Design review of a nanobody against a Salipaludibacillus thioredoxin-like protein

The nanobody covered a surface where the ends of two helices and their adjoining loops lay beside both termini of the target chain. Leucines made much of this patch hydrophobic, with polar and charged side chains among them. The target was a thioredoxin-like fold domain-containing protein from Salipaludibacillus, and the sequence used may represent a single domain of it. All structures and changes in binding described here were computed, not measured.

Target sequence: MDVKIYINSTINSKLFEKRVSDVMDQLGLQAEFISVDHSKASSQHPFYTPALYIDGNLISSGKVLSKEEILKCFL

Starting nanobody: EVQLVESGGGVVQPGGSLRLSCAASGSIPGLLIMAWYRQAPGKQRELVALIRSSGSIYSADSVKGRFTISRVNAKDTVYLQMNSLRPEDTALYYCYMLAYYDGEYPVYWGQGTLVTVSS

Residues are numbered sequentially along each chain, not by an antibody scheme. At the start, the binder's CDR1 lay against the target's last residue, Leu75, while CDR2 reached both Leu75 and Met1. CDR3 met the target's helices at Gln26, Leu27, Glu68 and Leu71, and the framework covered target Leu27 to Gln30. Each variant was made from the best design so far, called the baseline, and compared with it.

Mutating tyrosine 105 to arginine in CDR3 reduced predicted binding. The tyrosine had rested against target Glu68 and Leu71, hydrogen bonding to Glu68 and, through its backbone, to target Gln26. Arginine might in principle pair with the glutamate, but the variant could not be placed reliably, which suggested that the ring was more useful than a positive charge.

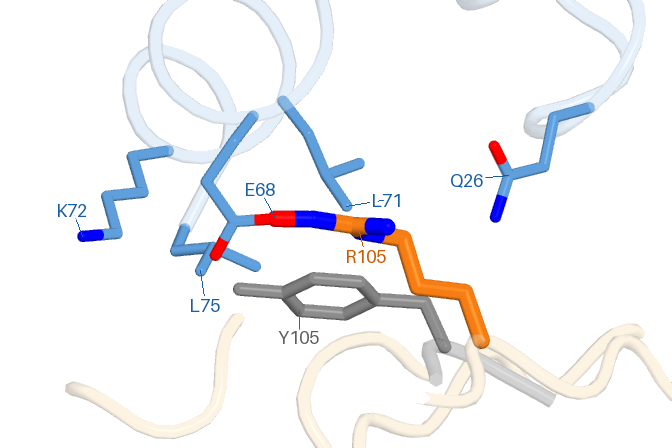
Tyrosine 105 to arginine, with the old side chain in gray, the new one in orange, and target Gln26, Glu68, Leu71, Lys72 and Leu75 in blue. In every panel, a dashed line is a polar contact in that particular model; the text goes by what most predictions agree on, which may be fewer bonds.

Changing alanine 99 to serine, also in CDR3, left predicted binding about the same. Neither side chain made a steady contact with the target, so the added hydroxyl had no evident partner there. Alanine was retained.

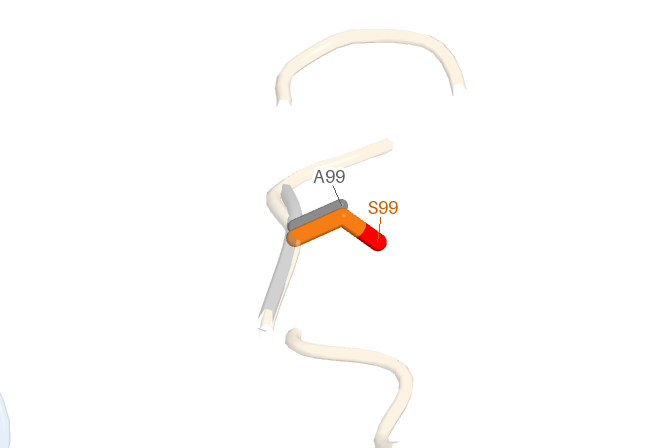
Alanine 99 to serine, with no target residue near enough to be drawn.

The variant combining leucine 98 to aspartate with tyrosine 105 to valine underperformed in silico. Leu98 in CDR3 had grazed target Gln26, Leu27, Leu71 and Leu75, and no dependable binding mode remained after the change. A charge among leucines and the loss of the ring were both plausible costs, but they could not be separated.

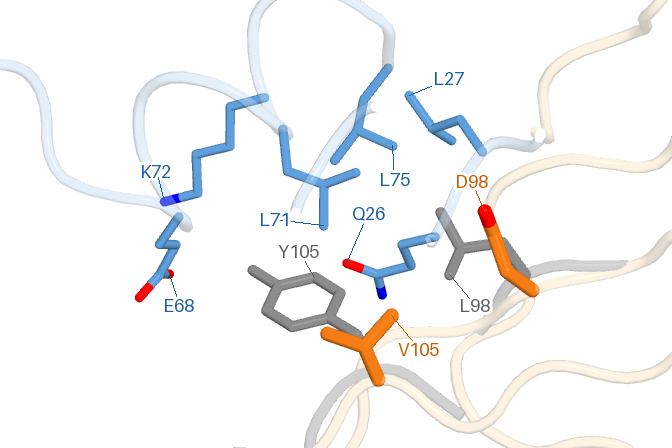
Leucine 98 to aspartate and tyrosine 105 to valine, laid onto the baseline pose near target Gln26, Leu27, Glu68, Leu71 and Leu75.

Tyrosine 96 to glutamate, together with tyrosine 105 to leucine, gave a poorer predicted binder. Tyr96 in CDR3 had hydrogen bonded to the backbone of target Gln26 and leaned on Leu27. With both rings gone, the complex became uncertain, and either mutation could have been responsible.

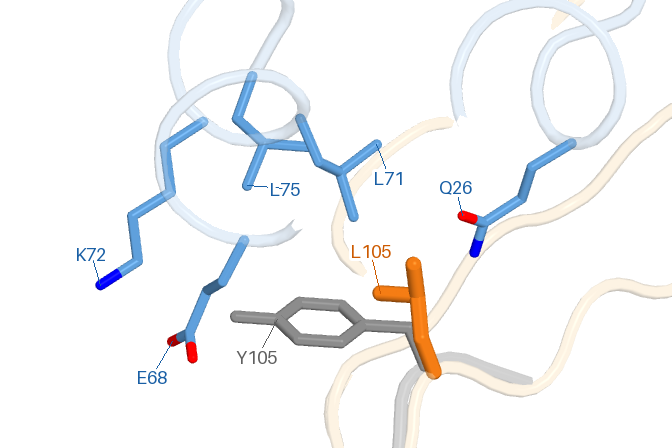
Tyrosine 105 to leucine, laid onto the baseline pose near target Gln26, Glu68 and Leu71.

In CDR2, arginine 52 to leucine plus tyrosine 58 to methionine weakened the modelled interaction. The original pair had held the target's chain ends, with Arg52 touching Leu75 and Tyr58 touching Met1, each hydrogen bonded to its partner's backbone. The new side chains were ill suited to such bonds, which may explain why no convincing complex emerged.

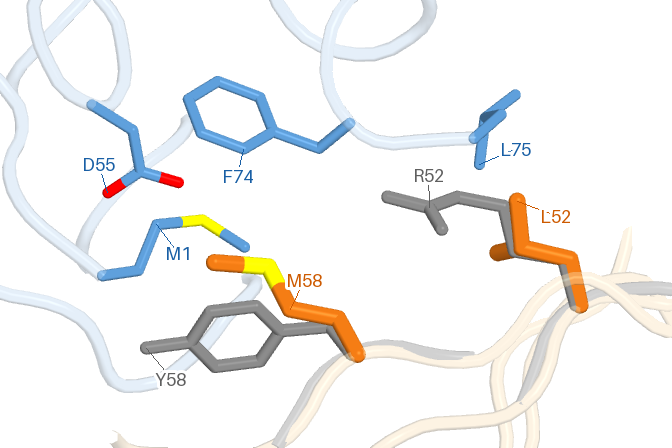
Arginine 52 to leucine and tyrosine 58 to methionine, laid onto the baseline pose near target Met1, Asp55, Phe74 and Leu75.

On its own, arginine 52 to leucine was also expected to hurt. The binder's placement became doubtful even with Tyr58 intact. A hydrophobic side chain apparently could not replace one that donated a hydrogen bond to the backbone of target Leu75.

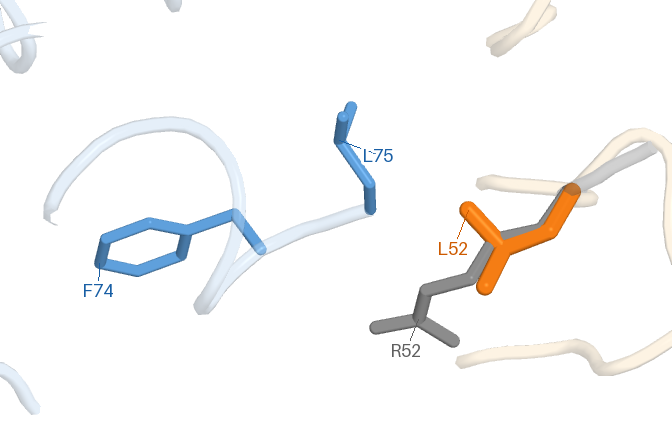
Arginine 52 to leucine, laid onto the baseline pose beside target Phe74 and Leu75.

With tyrosine 58 to serine and tyrosine 105 to phenylalanine, predicted binding was reduced. Serine removed the ring that had covered target Met1, while phenylalanine kept a ring but lacked the hydroxyl near target Glu68. The modelled complex was too uncertain to show which loss mattered.

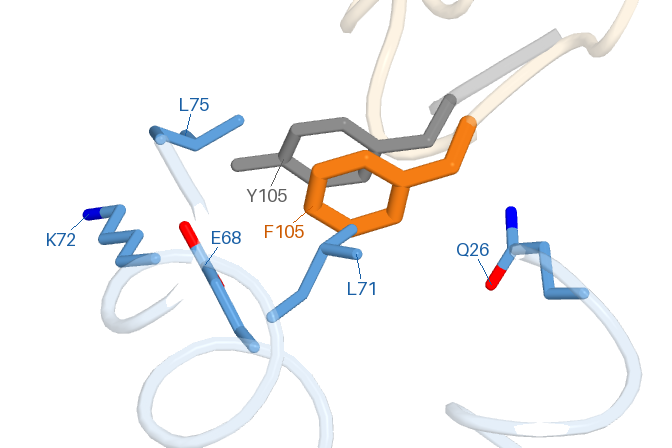
Tyrosine 105 to phenylalanine, near target Gln26, Glu68, Leu71, Lys72 and Leu75.

Pairing leucine 98 to glycine with tyrosine 105 to asparagine made the modelled interaction weaker. Both mutations stripped hydrophobic surface from the part of CDR3 facing target Leu71, and glycine may also have loosened the loop. No clear binding mode was found, and the starting design remained the baseline.

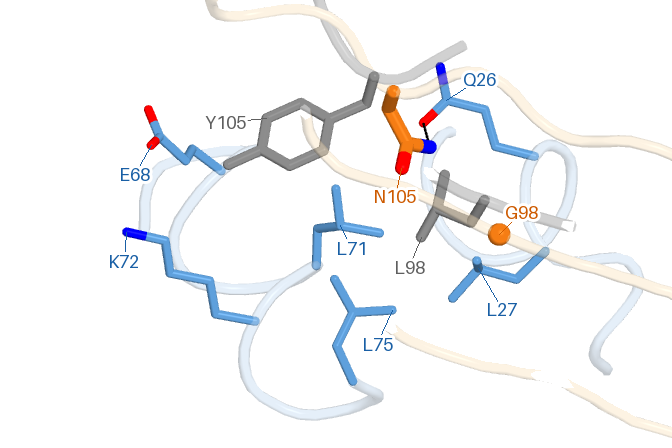
Leucine 98 to glycine and tyrosine 105 to asparagine, near target Gln26, Leu27, Glu68, Leu71 and Leu75.

The CDR1 variant leucine 32 to arginine outperformed the baseline in silico and replaced it. Leucine had sat against target Leu75, whereas arginine only brushed it, and the binder shifted. Binder Arg52 gave up its packing against target Leu75 and gained a hydrogen bond to the backbone of Cys73. Binder Tyr58 reached target Leu29, binder Leu98 settled onto target Leu75, and binder Tyr96 let go of target Gln26 and Leu27. The benefit probably came from this rearrangement more than from any contact of the new arginine.

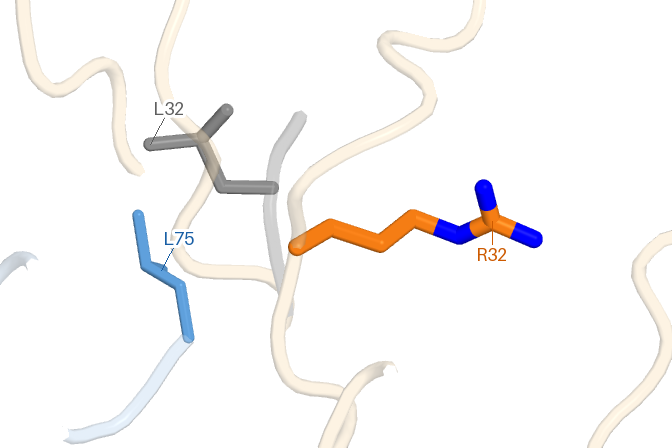
Leucine 32 to arginine, beside target Leu75.

Arginine 52 to serine produced a poorer predicted binder. In the shifted complex, this CDR2 arginine lay against target Met1, formed a salt bridge with Asp55 and hydrogen bonded to the backbones of Cys73 and Phe74. Serine, like leucine earlier, lacked its reach and charge, a likely reason that the variant found no secure position.

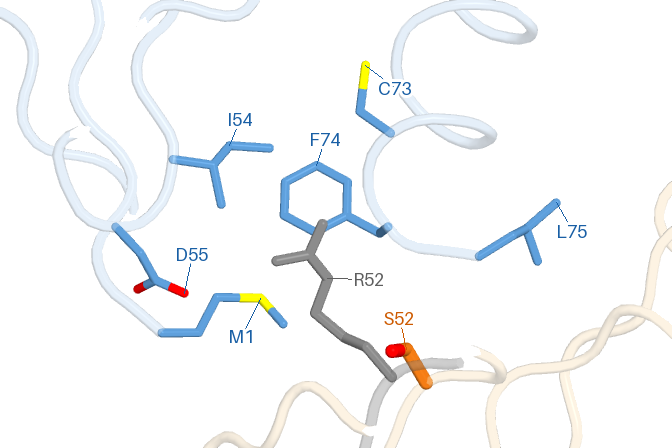
Arginine 52 to serine, among target Met1, Asp55, Cys73 and Phe74.

Mutating leucine 31 to tryptophan in CDR1 greatly reduced predicted binding. The leucine had been in contact with target Leu75. The much larger indole may have crowded that spot, although there was no trustworthy structure to confirm a clash.

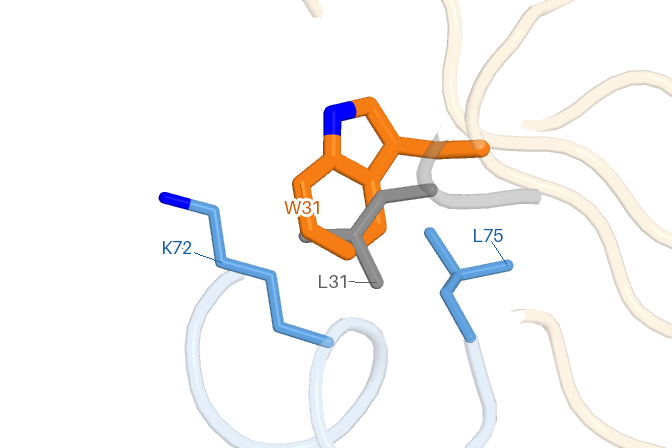
Leucine 31 to tryptophan, near target Lys72 and Leu75.

Tyrosine 58 to asparagine was expected to hurt. The CDR2 ring had spanned target Met1 and Leu29, and without it the binder's orientation was unresolved. A small polar amide was presumably a poor cover for these hydrophobic side chains.

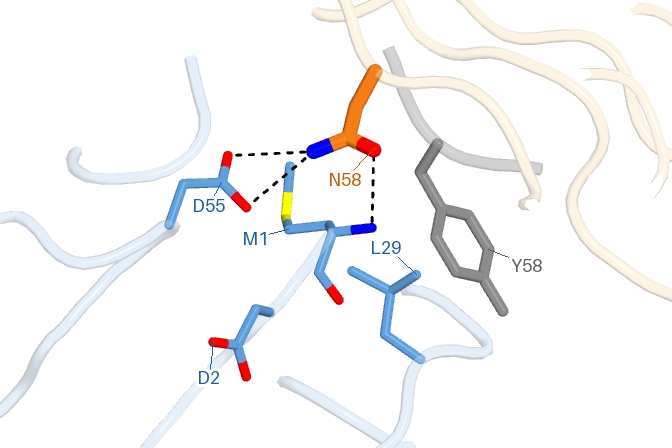
Tyrosine 58 to asparagine, near target Met1, Asp2, Leu29 and Asp55.

In CDR3, tyrosine 100 to glutamate with valine 107 to threonine improved predicted binding, and both were carried forward. Glutamate kept the tyrosine's contact with target Leu75, while threonine lightly touched target Gln26, where valine had no longer held a steady contact. Binder Ile33 gained contact with target Phe74, and binder Tyr105 lost a hydrogen bond to the backbone of target Glu68. A negative charge near target Lys72 may have contributed, but neither mutation was tested alone.

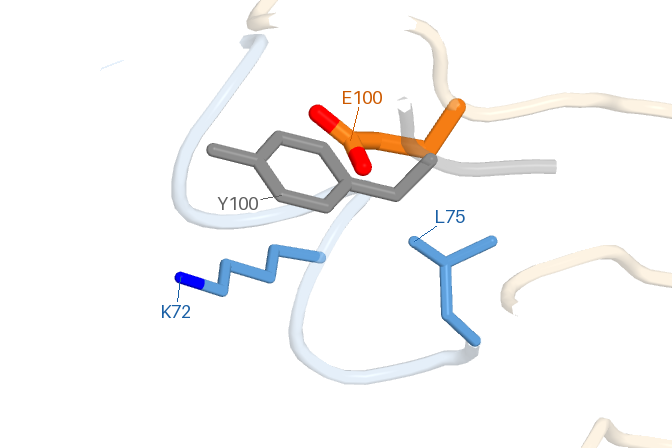
Tyrosine 100 to glutamate, near target Lys72 and Leu75.

When tyrosine 105 to phenylalanine was made alone, the modelled interaction got stronger, and the variant became the baseline. The ring kept its contacts with target Glu68, Leu71 and Leu75 and added Lys72. With the hydrogen bond to target Glu68 already gone, the hydroxyl may have been a burden in this largely nonpolar setting. The earlier variant containing this mutation had also lacked binder Tyr58 and preceded the shift, so it had not been an equivalent test.

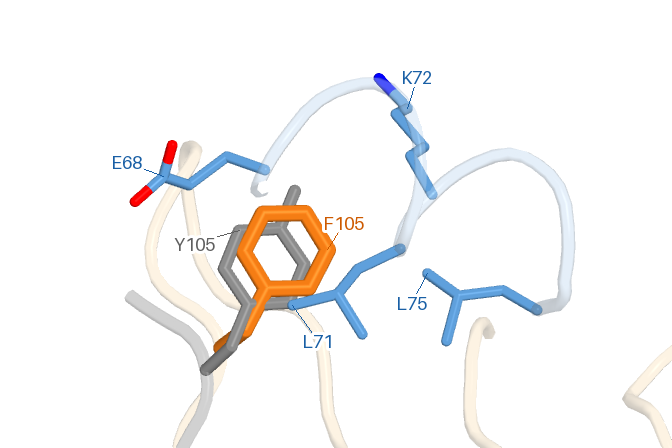
Tyrosine 105 to phenylalanine, beside target Glu68, Leu71, Lys72 and Leu75.

Serine 53 to glutamine in CDR2, combined with leucine 98 to isoleucine in CDR3, made a far poorer predicted binder. Position 53 only skimmed target Leu75 in either form. Isoleucine met target Leu71 instead of Leu75, and the binder's framework Tyr37 lost its packing against target Leu27. The altered branching at position 98 was a plausible cause, though the glutamine could not be excluded.

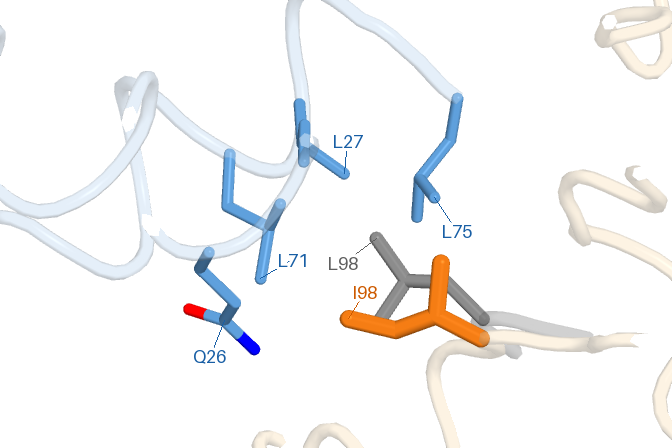
Leucine 98 to isoleucine, near target Gln26, Leu27, Leu71 and Leu75.

The CDR2 variant leucine 50 to tyrosine underperformed by a wide margin in silico. Leucine had made only glancing contact with target Met1, too little for its loss to explain the result. There may have been no room for a ring, but the variant could not be positioned well enough to tell.

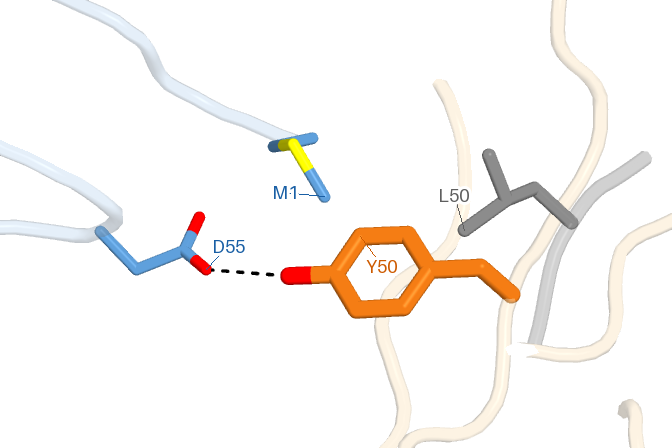
Leucine 50 to tyrosine, near target Met1 and Asp55.

After glycine 103 to threonine in CDR3, predicted binding was essentially unchanged. Glycine had just reached target Glu68, and threonine made no lasting contact. Binder Glu100 gained packing and a salt bridge with target Lys72, but this brought no net advantage, and glycine was kept.

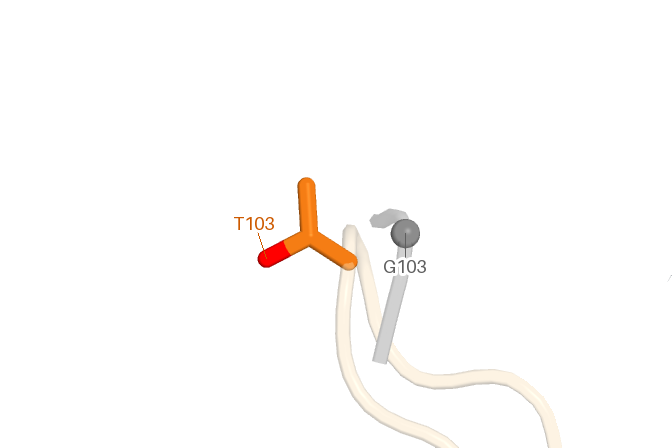
Glycine 103 to threonine, with no target residue close enough to appear.

In CDR1, leucine 31 to glutamate with isoleucine 33 to leucine was expected to help, and the pair was adopted. Position 31 stayed at the fringe of target Leu75, while position 33 kept its contact with Leu75 and released target Phe74. Elsewhere, binder Leu50, Arg52 and Glu100 gained packing against target Leu29, Leu75 and Lys72, respectively. The gain seemed to lie in a closer overall fit and could not be assigned to either mutation.

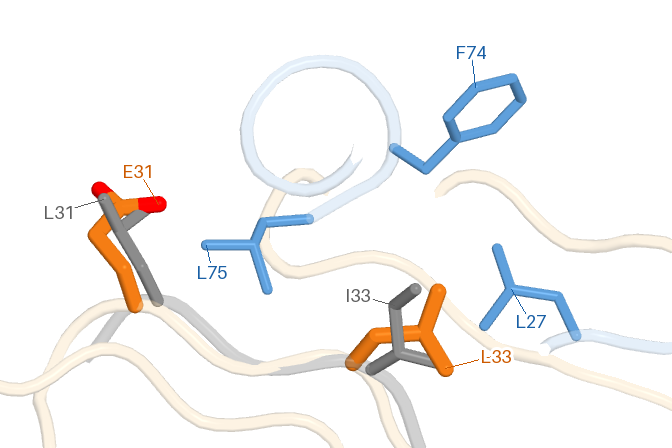
Leucine 31 to glutamate and isoleucine 33 to leucine, near target Leu27, Phe74 and Leu75.

That variant was the best overall, differing from the start by Glu31, Arg32, Leu33, Glu100, Phe105 and Thr107. It was a far better predicted binder than the starting nanobody, although confidence in its modelled interface was only moderate.

Final nanobody: EVQLVESGGGVVQPGGSLRLSCAASGSIPGERLMAWYRQAPGKQRELVALIRSSGSIYSADSVKGRFTISRVNAKDTVYLQMNSLRPEDTALYYCYMLAEYDGEFPTYWGQGTLVTVSS

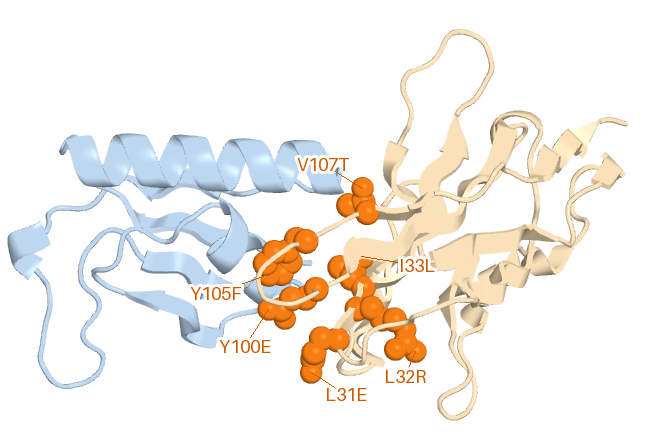
The whole final complex, with the target in pale blue, the binder in pale orange and the side chains that differ from the start as orange spheres.

Taken together, the predictions favored a binder that surrounded target Leu75, here with Leu33, Arg52, Leu98, Glu100 and Phe105. Binder position 52 called for a long, positive hydrogen bond donor that could reach the backbone of target Cys73 and Phe74. Aromatic rings suited position 58, over target Met1 and Leu29, and position 105, along the target's last helix, where phenylalanine was preferred in the shifted complex. Binder Glu100 ended in a salt bridge with target Lys72, while binder Tyr37, Leu47 and Leu50 covered target Leu27 to Leu29. Arginine was favored over leucine at binder position 32, apparently for its effect on how the nanobody sat.

The predictions were indifferent to the small changes tried at binder positions 99 and 103, and every paired mutation that replaced Leu98 fared worse. They argued against bulky rings at positions 31 and 50, against shorter, uncharged side chains at 52, and against giving up the aromatic ring at 58 or 105.